User: How can a small protein cover a surface where tyrosines and other greasy side chains lie among charged groups? The target is an oxidized purine nucleoside triphosphate hydrolase from Thermoprotei.

Target sequence: MWTATLCYPMRGSEVLLIYKRRGFGAGKYNGVGGKIEPNEDMWTGVKREVKEEVGLELLQVTYKGVLEFYAEEDVPDIIVHVFTSTRFRGDPKPSEEAIPQWFKIDKLPFDLMWEDDKIWLPHVLAGKTIYGRFWFKKDYSKMLSYKLDVYQ

Starting minibinder: SPDERFARFVQIVEEAVKSGLMSAEEGEEIVFPLIDSKGDKVTFRVWWEKDEDGKTVQKLRIEKEPKKQ

Computed backbone of the complex, before any changes:
């Protein structure tokens, strides 16, 4: 079991996603983020990951909730804390890990994203807080079921 | 039930604060509001204090307001 952050920088009607070049989720668009390091709080971790992956300096982040991912086990395999940001400096730059791209919030590339994103991400981008549990096959090739709570 | 799931969400936040995973910076607060399943406005507030031994301790307050503007 590991814990990660995801952040969605936003401007106007757009959201920043990254195309993952390698690692878990290579070939998909995702939010900006990664594993929280030992003894690192998640605010520090989210700002660090965004700076490392796309070169943005986040000035503020807003907590949007938690996702739990089960890979055919009774305990979570991955726990993800979700953030948005509307205050940041710089322009996104590609890295070895990721290629950033702005998308219109109503034209997200869900076919090139993890299967669960279409279920919860629109609520987050509309400013809502979520608690999601998602059950996947061990290899994450298919979502089996989910339970989502949306807190306006 | 929705109430049980919200209680679990609260527990996750409480555990994150206790462990230092959700940690406010010195002189600042982490604040996030939401509208729960009953329509009440609920605000989570995290800040730090020094204890009697001078150690930093993260604190959490959860404030509920009835659903009225």
């Amino acid at each position: 079991m590991w814990t990660a952050t995801l952040c969605y920088p936003m401007r106007g009607s757009e959201v920043l996603l990254i195309y993952k070049r390698r690692g878990f989720g290579a070939g998909k668009y995702n939010g900006v983020g990664g594993k929280i390091e030992p003894n690192e709080d998640m605010w520090t971790g989210v700002k660090r990951e965004v700076k490392e992956e796309v070169g943005l300096e986040l000035l503020q982040v807003t907590y949007k909730g938690v996702l739990e991912f089960y890979a055919e086990e009774d305990v979570p395999d991955i726990i993800v804390h979700v953030f948005t940001s509307t205050r940041f400096r710089g322009d996104p730059k590609p890295s070895e890990e990721a290629i950033p791209q702005w998308f219109k919030i109503d034209k997200l590339p869900f076919d090139l994203m993890w299967e669960d994103d279409k279920i919860w991400l629109p609520h987050v981008l509309a400013g809502k807080t979520i608690y999601g549990r998602f059950w996947f096959k061990k290899d994450y090739s298919k979502m089996l079921s989910y339970k989502l709570d949306v807190y306006q | 039930s929705p109430d049980e799931r919200f209680a679990r969400f609260v527990q996750i936040v409480e555990e994150a604060v206790k462990s230092g995973l959700m940690s406010a910076e010195e002189g600042e607060e982490i604040v996030f509001p939401l509208i729960d399943s009953k329509g009440d406005k609920v605000t989570f507030r995290v800040w730090w204090e020094k204890d009697e031994d001078g150690k930093t301790v993260q604190k959490l307050r959860i404030e509920k307001e009835p659903k009225k503007q």

Expert: It has to shield nonpolar surface from water while leaving the charges solvated or paired. All structures and binding outcomes here are computed, with no experimental measurement behind them. Each trial is compared with the incumbent, the best design so far.

User: What does the swap S23N do?

Expert: Predicted binding is about the same, so the start remains the incumbent. Serine and asparagine, both small and polar, each rest against target Asp41 from this binder loop.

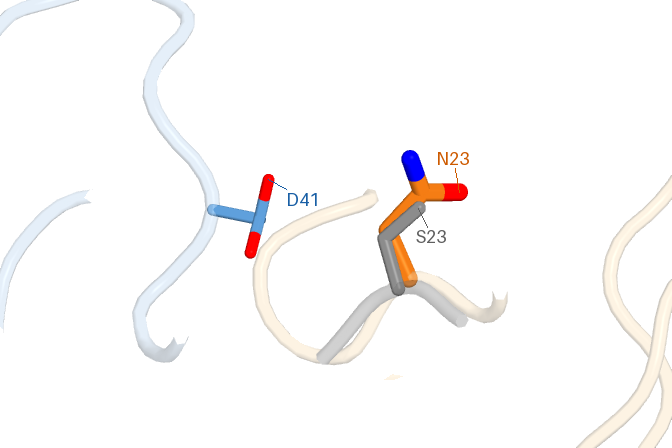
S23N beside target Asp41, with the old side chain gray, the new one orange and the target's residues blue. Each close-up shows one of several predicted models, with close polar atoms joined by dashes; only those that persist from model to model count as bonds in the text.

User: And I12F?

Expert: It makes a far poorer predicted binder. Ile12, in the binder's first helix, sits against target Val66 and Tyr131. The variant cannot be placed reliably, but a phenyl ring may be too bulky there.

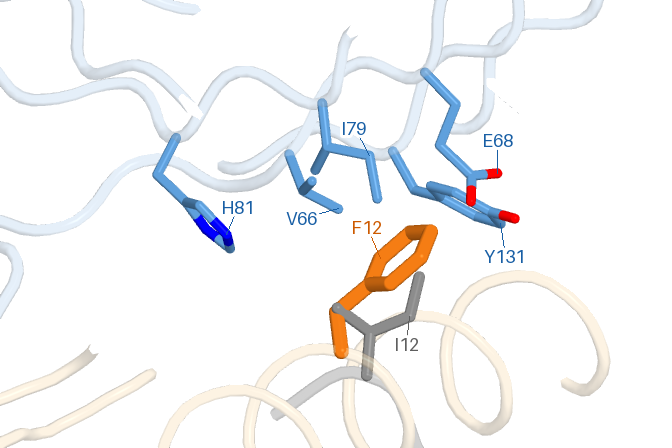
I12F laid onto the earlier pose, near target Val66, His81 and Tyr131.

User: What about R8H, I30F and L34F together?

Expert: This is a far poorer predicted binder. Binder Arg8 forms a salt bridge with target Glu68; histidine loses it, though it hydrogen-bonds to target Tyr131. The phenylalanines keep their predecessors' target partners, Trp43 for position 30 and Thr129 and Tyr151 for position 34. The lost charge pair is a plausible cause, but no swap is isolated.

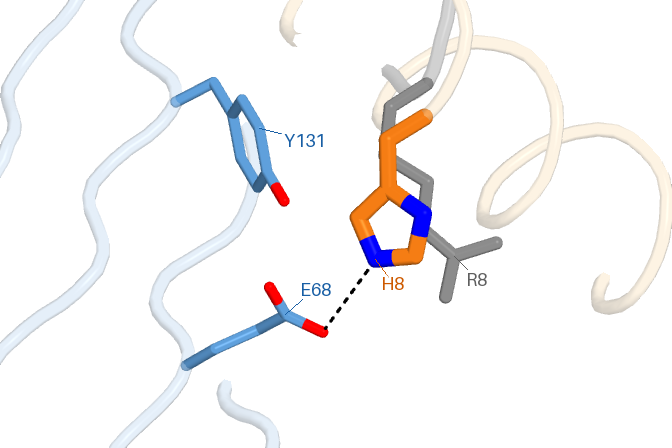
R8H with target Glu68 and Tyr131.

User: How does L21H fare?

Expert: Predicted binding is essentially unchanged, and the swap is not kept. In the binder's loop, Leu21 nestles against target Ile36 and Met42 and shares a backbone hydrogen bond with the latter. Histidine only grazes target Asp41. The contacts do not explain why that loss is tolerated.

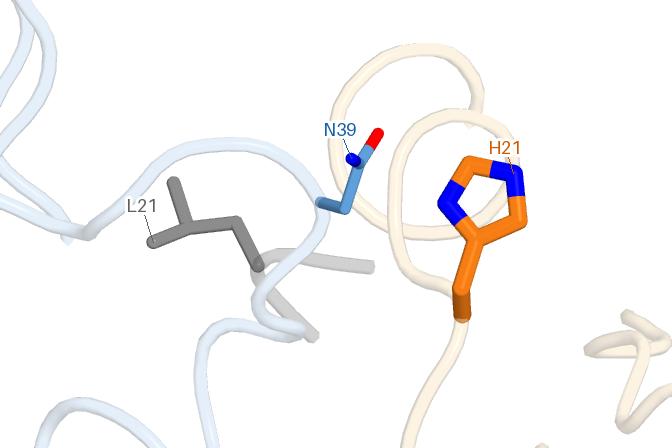
L21H near target Asn39, with the old binder laid onto the new pose.

User: F6L with I30A?

Expert: The pair gives a much poorer predicted binder, with no dependable placement. Binder Phe6 ordinarily meets target Tyr151, and binder Ile30 meets target Trp43. Both replacements are smaller and may cover those rings less well.

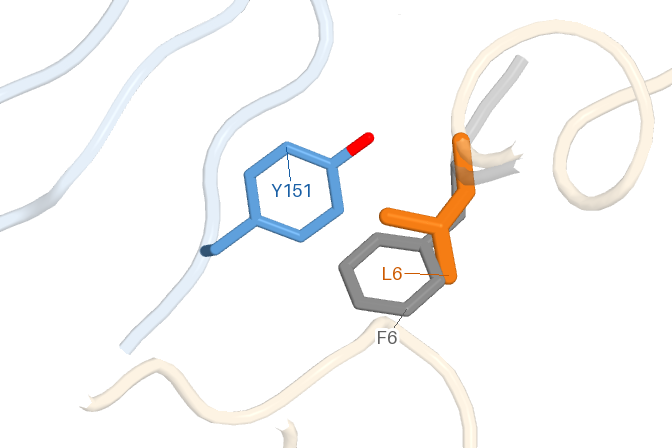
F6L beside target Tyr151.

User: What happens with R5Q and F6V?

Expert: The result is a far poorer predicted binder whose position is uncertain. Glutamine cannot make binder Arg5's salt bridge to target Asp149, though it removes a positive charge near target Arg133 and Lys147. Valine lacks the ring that meets target Tyr151. Either swap could contribute.

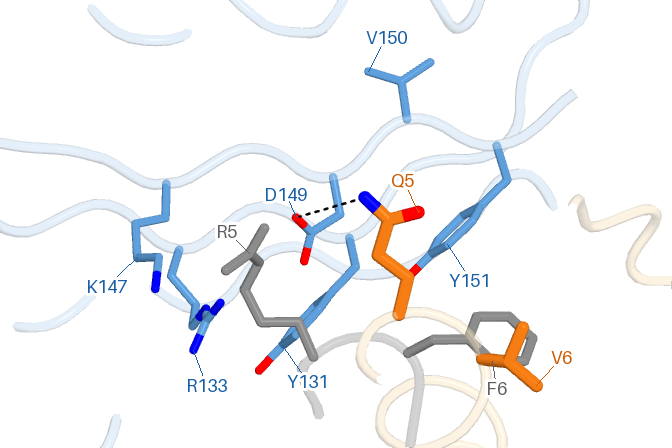
R5Q and F6V with target Arg133, Lys147, Asp149 and Tyr151.

User: And L21R with I35L?

Expert: They yield a far poorer predicted binder, without a trustworthy pose. Arginine brings a charge to where leucine meets the target's nonpolar Ile36 and Met42, which may be costly. The other swap reshapes the side chain beside target Gln152, and its share is unknown.

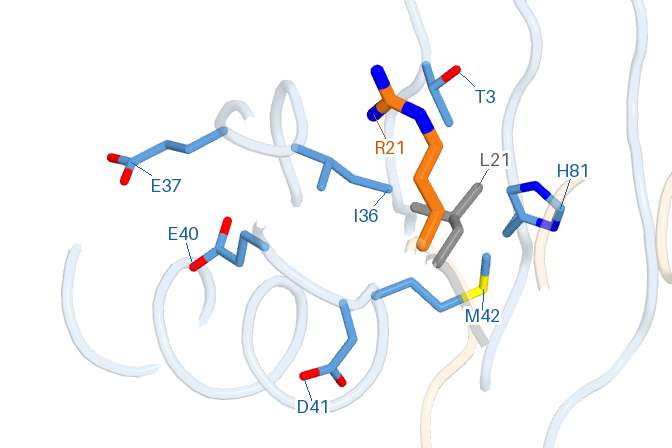
L21R among target Ile36, Glu40, Asp41 and Met42.

User: What does I30T do alone?

Expert: It makes a poorer predicted binder. Threonine still touches target Trp43 from the binder's first strand, but binder Phe9 loses contact with target Tyr151. A smaller, more polar side chain probably suits the tryptophan ring less well.

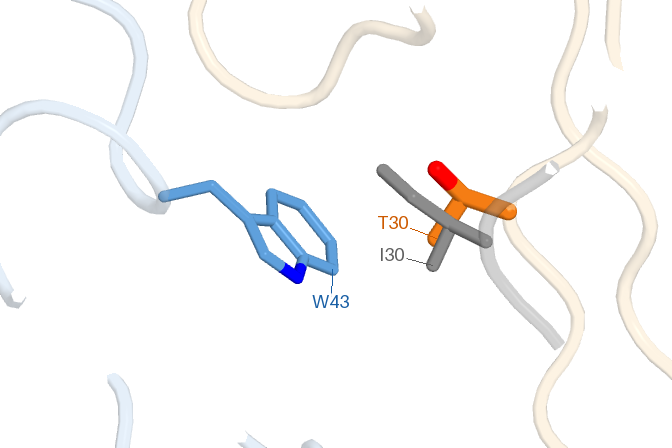
I30T beside target Trp43.

User: How about L21N?

Expert: That variant is a poorer predicted binder. Asparagine trades leucine's contacts for a backbone hydrogen bond to target Asn39. Binder Met22 leaves target Met42, Trp43 and Tyr63, which instead meet binder Ala16, Val17 and Val13, respectively. This suggests a shift into a less favorable fit.

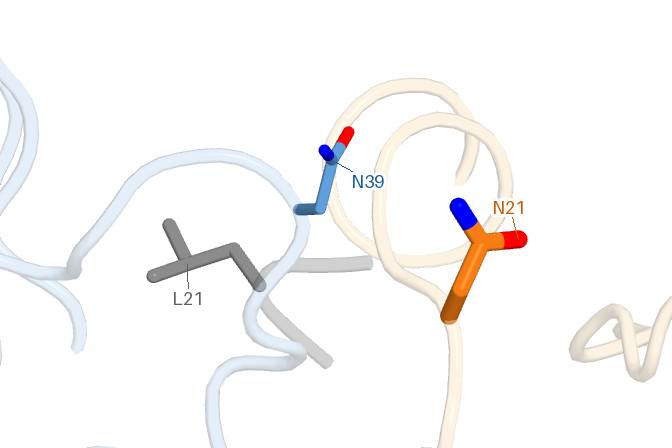
L21N near target Asn39, with the old binder laid onto the new pose.

User: R8K plus F9I?

Expert: A far poorer predicted binder results, with no clear binding arrangement. Lysine keeps the charge facing target Glu68 but lacks arginine's broad hydrogen-bonding tip. Isoleucine may fail to span target Val66, Tyr131 and Tyr151 as binder Phe9 does. These effects cannot be separated.

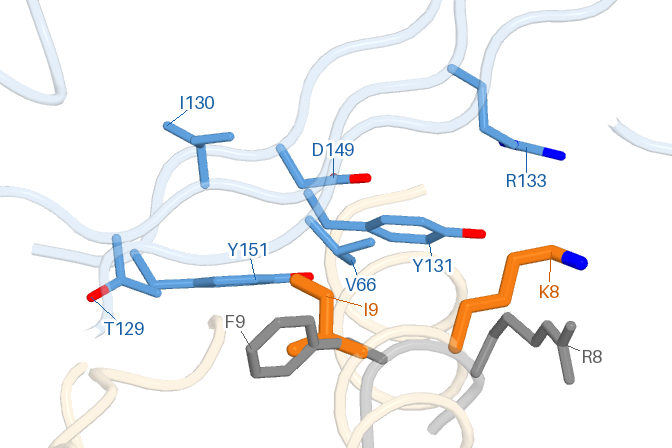
R8K and F9I laid onto the earlier pose, near target Val66, Tyr131 and Tyr151.

User: What about R5A with V13I?

Expert: This is a better predicted binder and becomes the incumbent. Binder Ala5 gives up the salt bridge to target Asp149 but touches that residue and Tyr131, with no charge to repel target Arg133 and Lys147. Binder Ile13 reaches target Tyr63, where valine has no steady contact, while binder Leu34 loses target Thr129. Reduced repulsion, added packing or both could explain the gain.

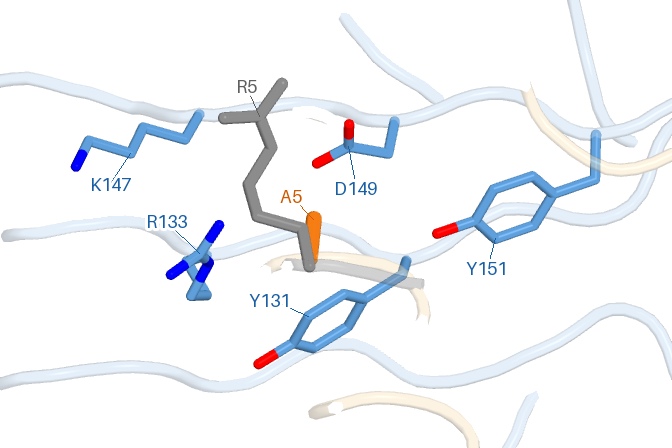
R5A with target Tyr131, Arg133, Lys147 and Asp149.

User: And F6Y, I13V and L21A?

Expert: Together they make a far poorer predicted binder that cannot be positioned with confidence. Tyrosine adds a hydroxyl near target Tyr151, valine removes the extra reach toward target Tyr63, and alanine offers little to target Ile36 and Met42. Thinner packing is a possible explanation.

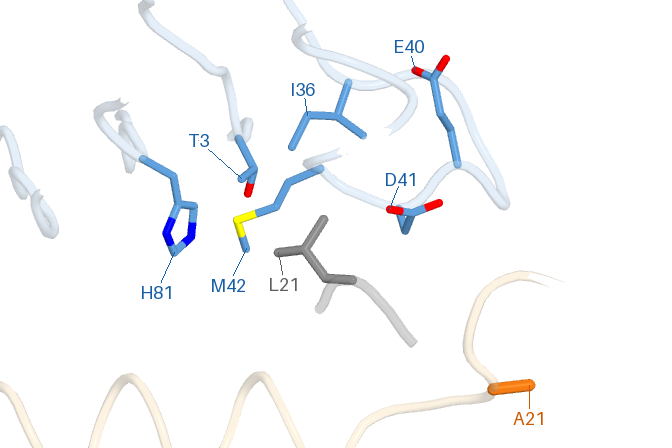
L21A laid onto the earlier pose, near target Ile36 and Met42.

User: What does F32I do?

Expert: It gives a better predicted binder and is carried forward. Both side chains lie against target Tyr63 from the binder's first strand, so the contacts do not explain the gain. Isoleucine's branched shape generally suits strands, which may help.

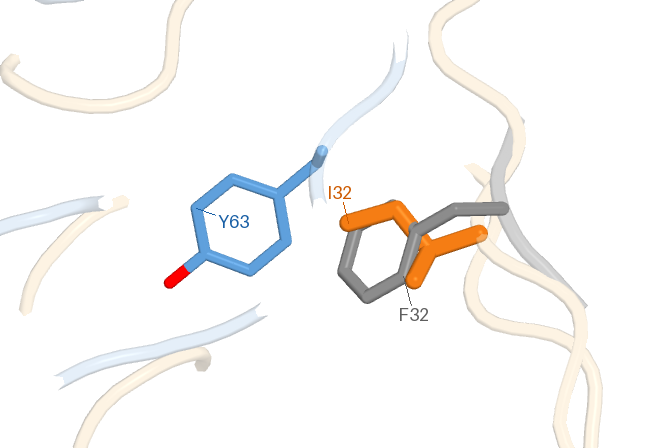
F32I beside target Tyr63.

User: How does R8Y fare?

Expert: It is a far poorer predicted binder, with no reliable pose. The incumbent's Arg8, despite lying near target Arg133, pairs with target Glu68 and hydrogen-bonds to target Tyr70 and Tyr131. A neutral, rigid tyrosine probably cannot reproduce that network.

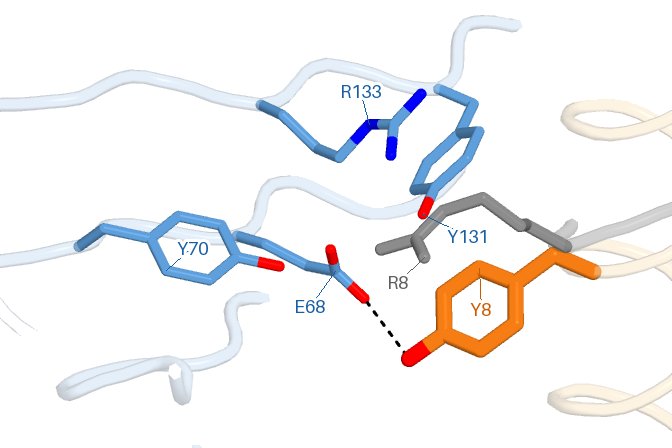
R8Y with target Glu68, Tyr70, Tyr131 and Arg133.

User: What about S23A, E25P and W48P?

Expert: The combination is a better predicted binder, and all three swaps join the incumbent. Alanine keeps serine's contact with target Asp41. Binder positions 25, in the loop, and 48, in the second strand, make no steady target contact before or after. Proline might stiffen the loop, though it usually disrupts strands; the contacts leave this gain unexplained.

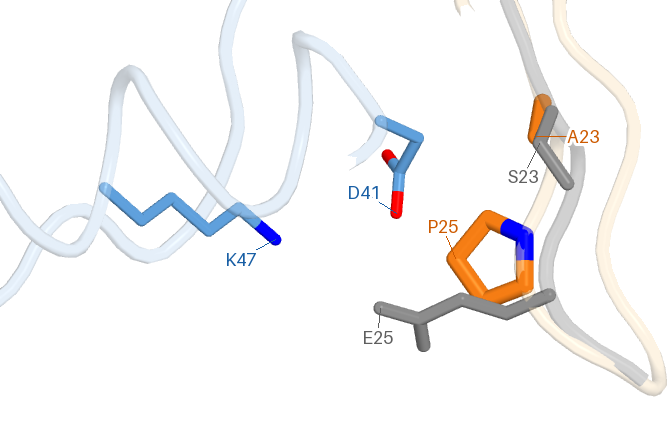
S23A and E25P with target Asp41 and Lys47.

User: And R8I, A16L and I35Y?

Expert: These produce a far poorer predicted binder. Binder Ile8 still touches target Tyr131 but loses arginine's salt bridge and hydrogen bonds, and binder Ala5 parts from that tyrosine. Position 16 goes from brushing target Met42 to lying against target Val66, while binder Tyr35 adds a backbone hydrogen bond with target Gln152. The lost polar network may outweigh these additions.

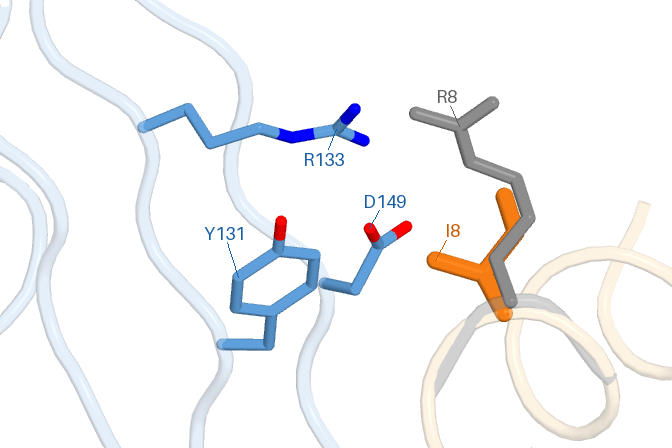
R8I near target Tyr131, Arg133 and Asp149, with the old binder laid onto the new pose.

User: What happens with F9V, I30A and I35M?

Expert: The design is a poorer predicted binder. Valine keeps target Tyr131 but loses Val66 and Tyr151, and binder Arg8 loses its hydrogen bonds to target Tyr70 and Tyr131. Binder Ala30 still meets target Trp43, now joined by binder Ile32, and methionine retains target Gln152. The missing ring may matter most, though it is not tested alone.

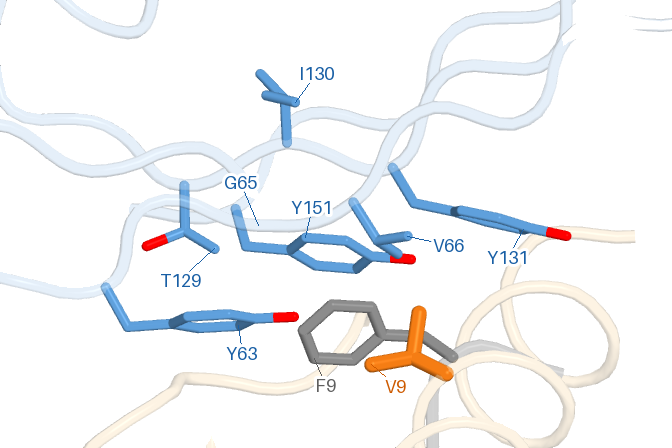
F9V with target Val66, Tyr131 and Tyr151.

User: Which design is best overall?

Expert: The incumbent carrying R5A, V13I, S23A, E25P, F32I and W48P is a far better predicted binder than the start, with a confidently modelled interface.

Final sequence: SPDEAFARFVQIIEEAVKSGLMAAPEGEEIVIPLIDSKGDKVTFRVWPEKDEDGKTVQKLRIEKEPKKQ

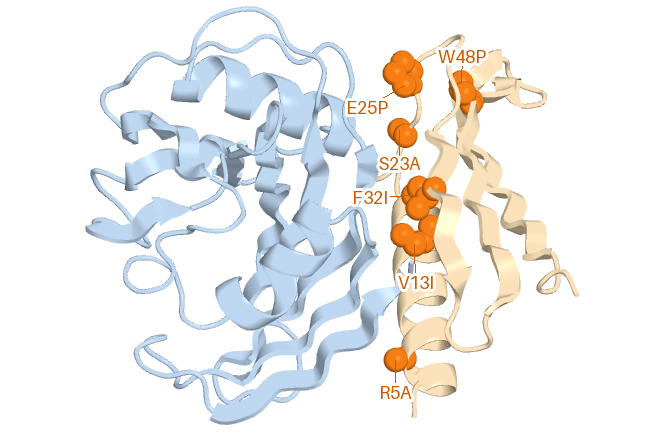
The final complex, with the target pale blue, the binder pale orange and side chains that differ from the start as orange spheres.

User: So what does this target want from a binder?

Expert: On the binder's helix, the predictions favor Arg8 for the target's Glu68, Tyr70 and Tyr131, with Phe6, Phe9 and Ile12 covering the target's Val66, Tyr131 and Tyr151 patch. The evidence for both phenylalanines comes from combined swaps. Small, neutral Ala5 and an Ile13 that reaches target Tyr63 are favored as a pair.

In the binder's loop and strand, they favor nonpolar Leu21, Met22, Ile30 and Ile32 across target Ile36, Met42, Trp43 and Tyr63, although histidine is tolerated at 21. The clearest things to avoid, each predicted to weaken binding on its own, are tyrosine at binder position 8, phenylalanine at 12, asparagine at 21 and threonine at 30.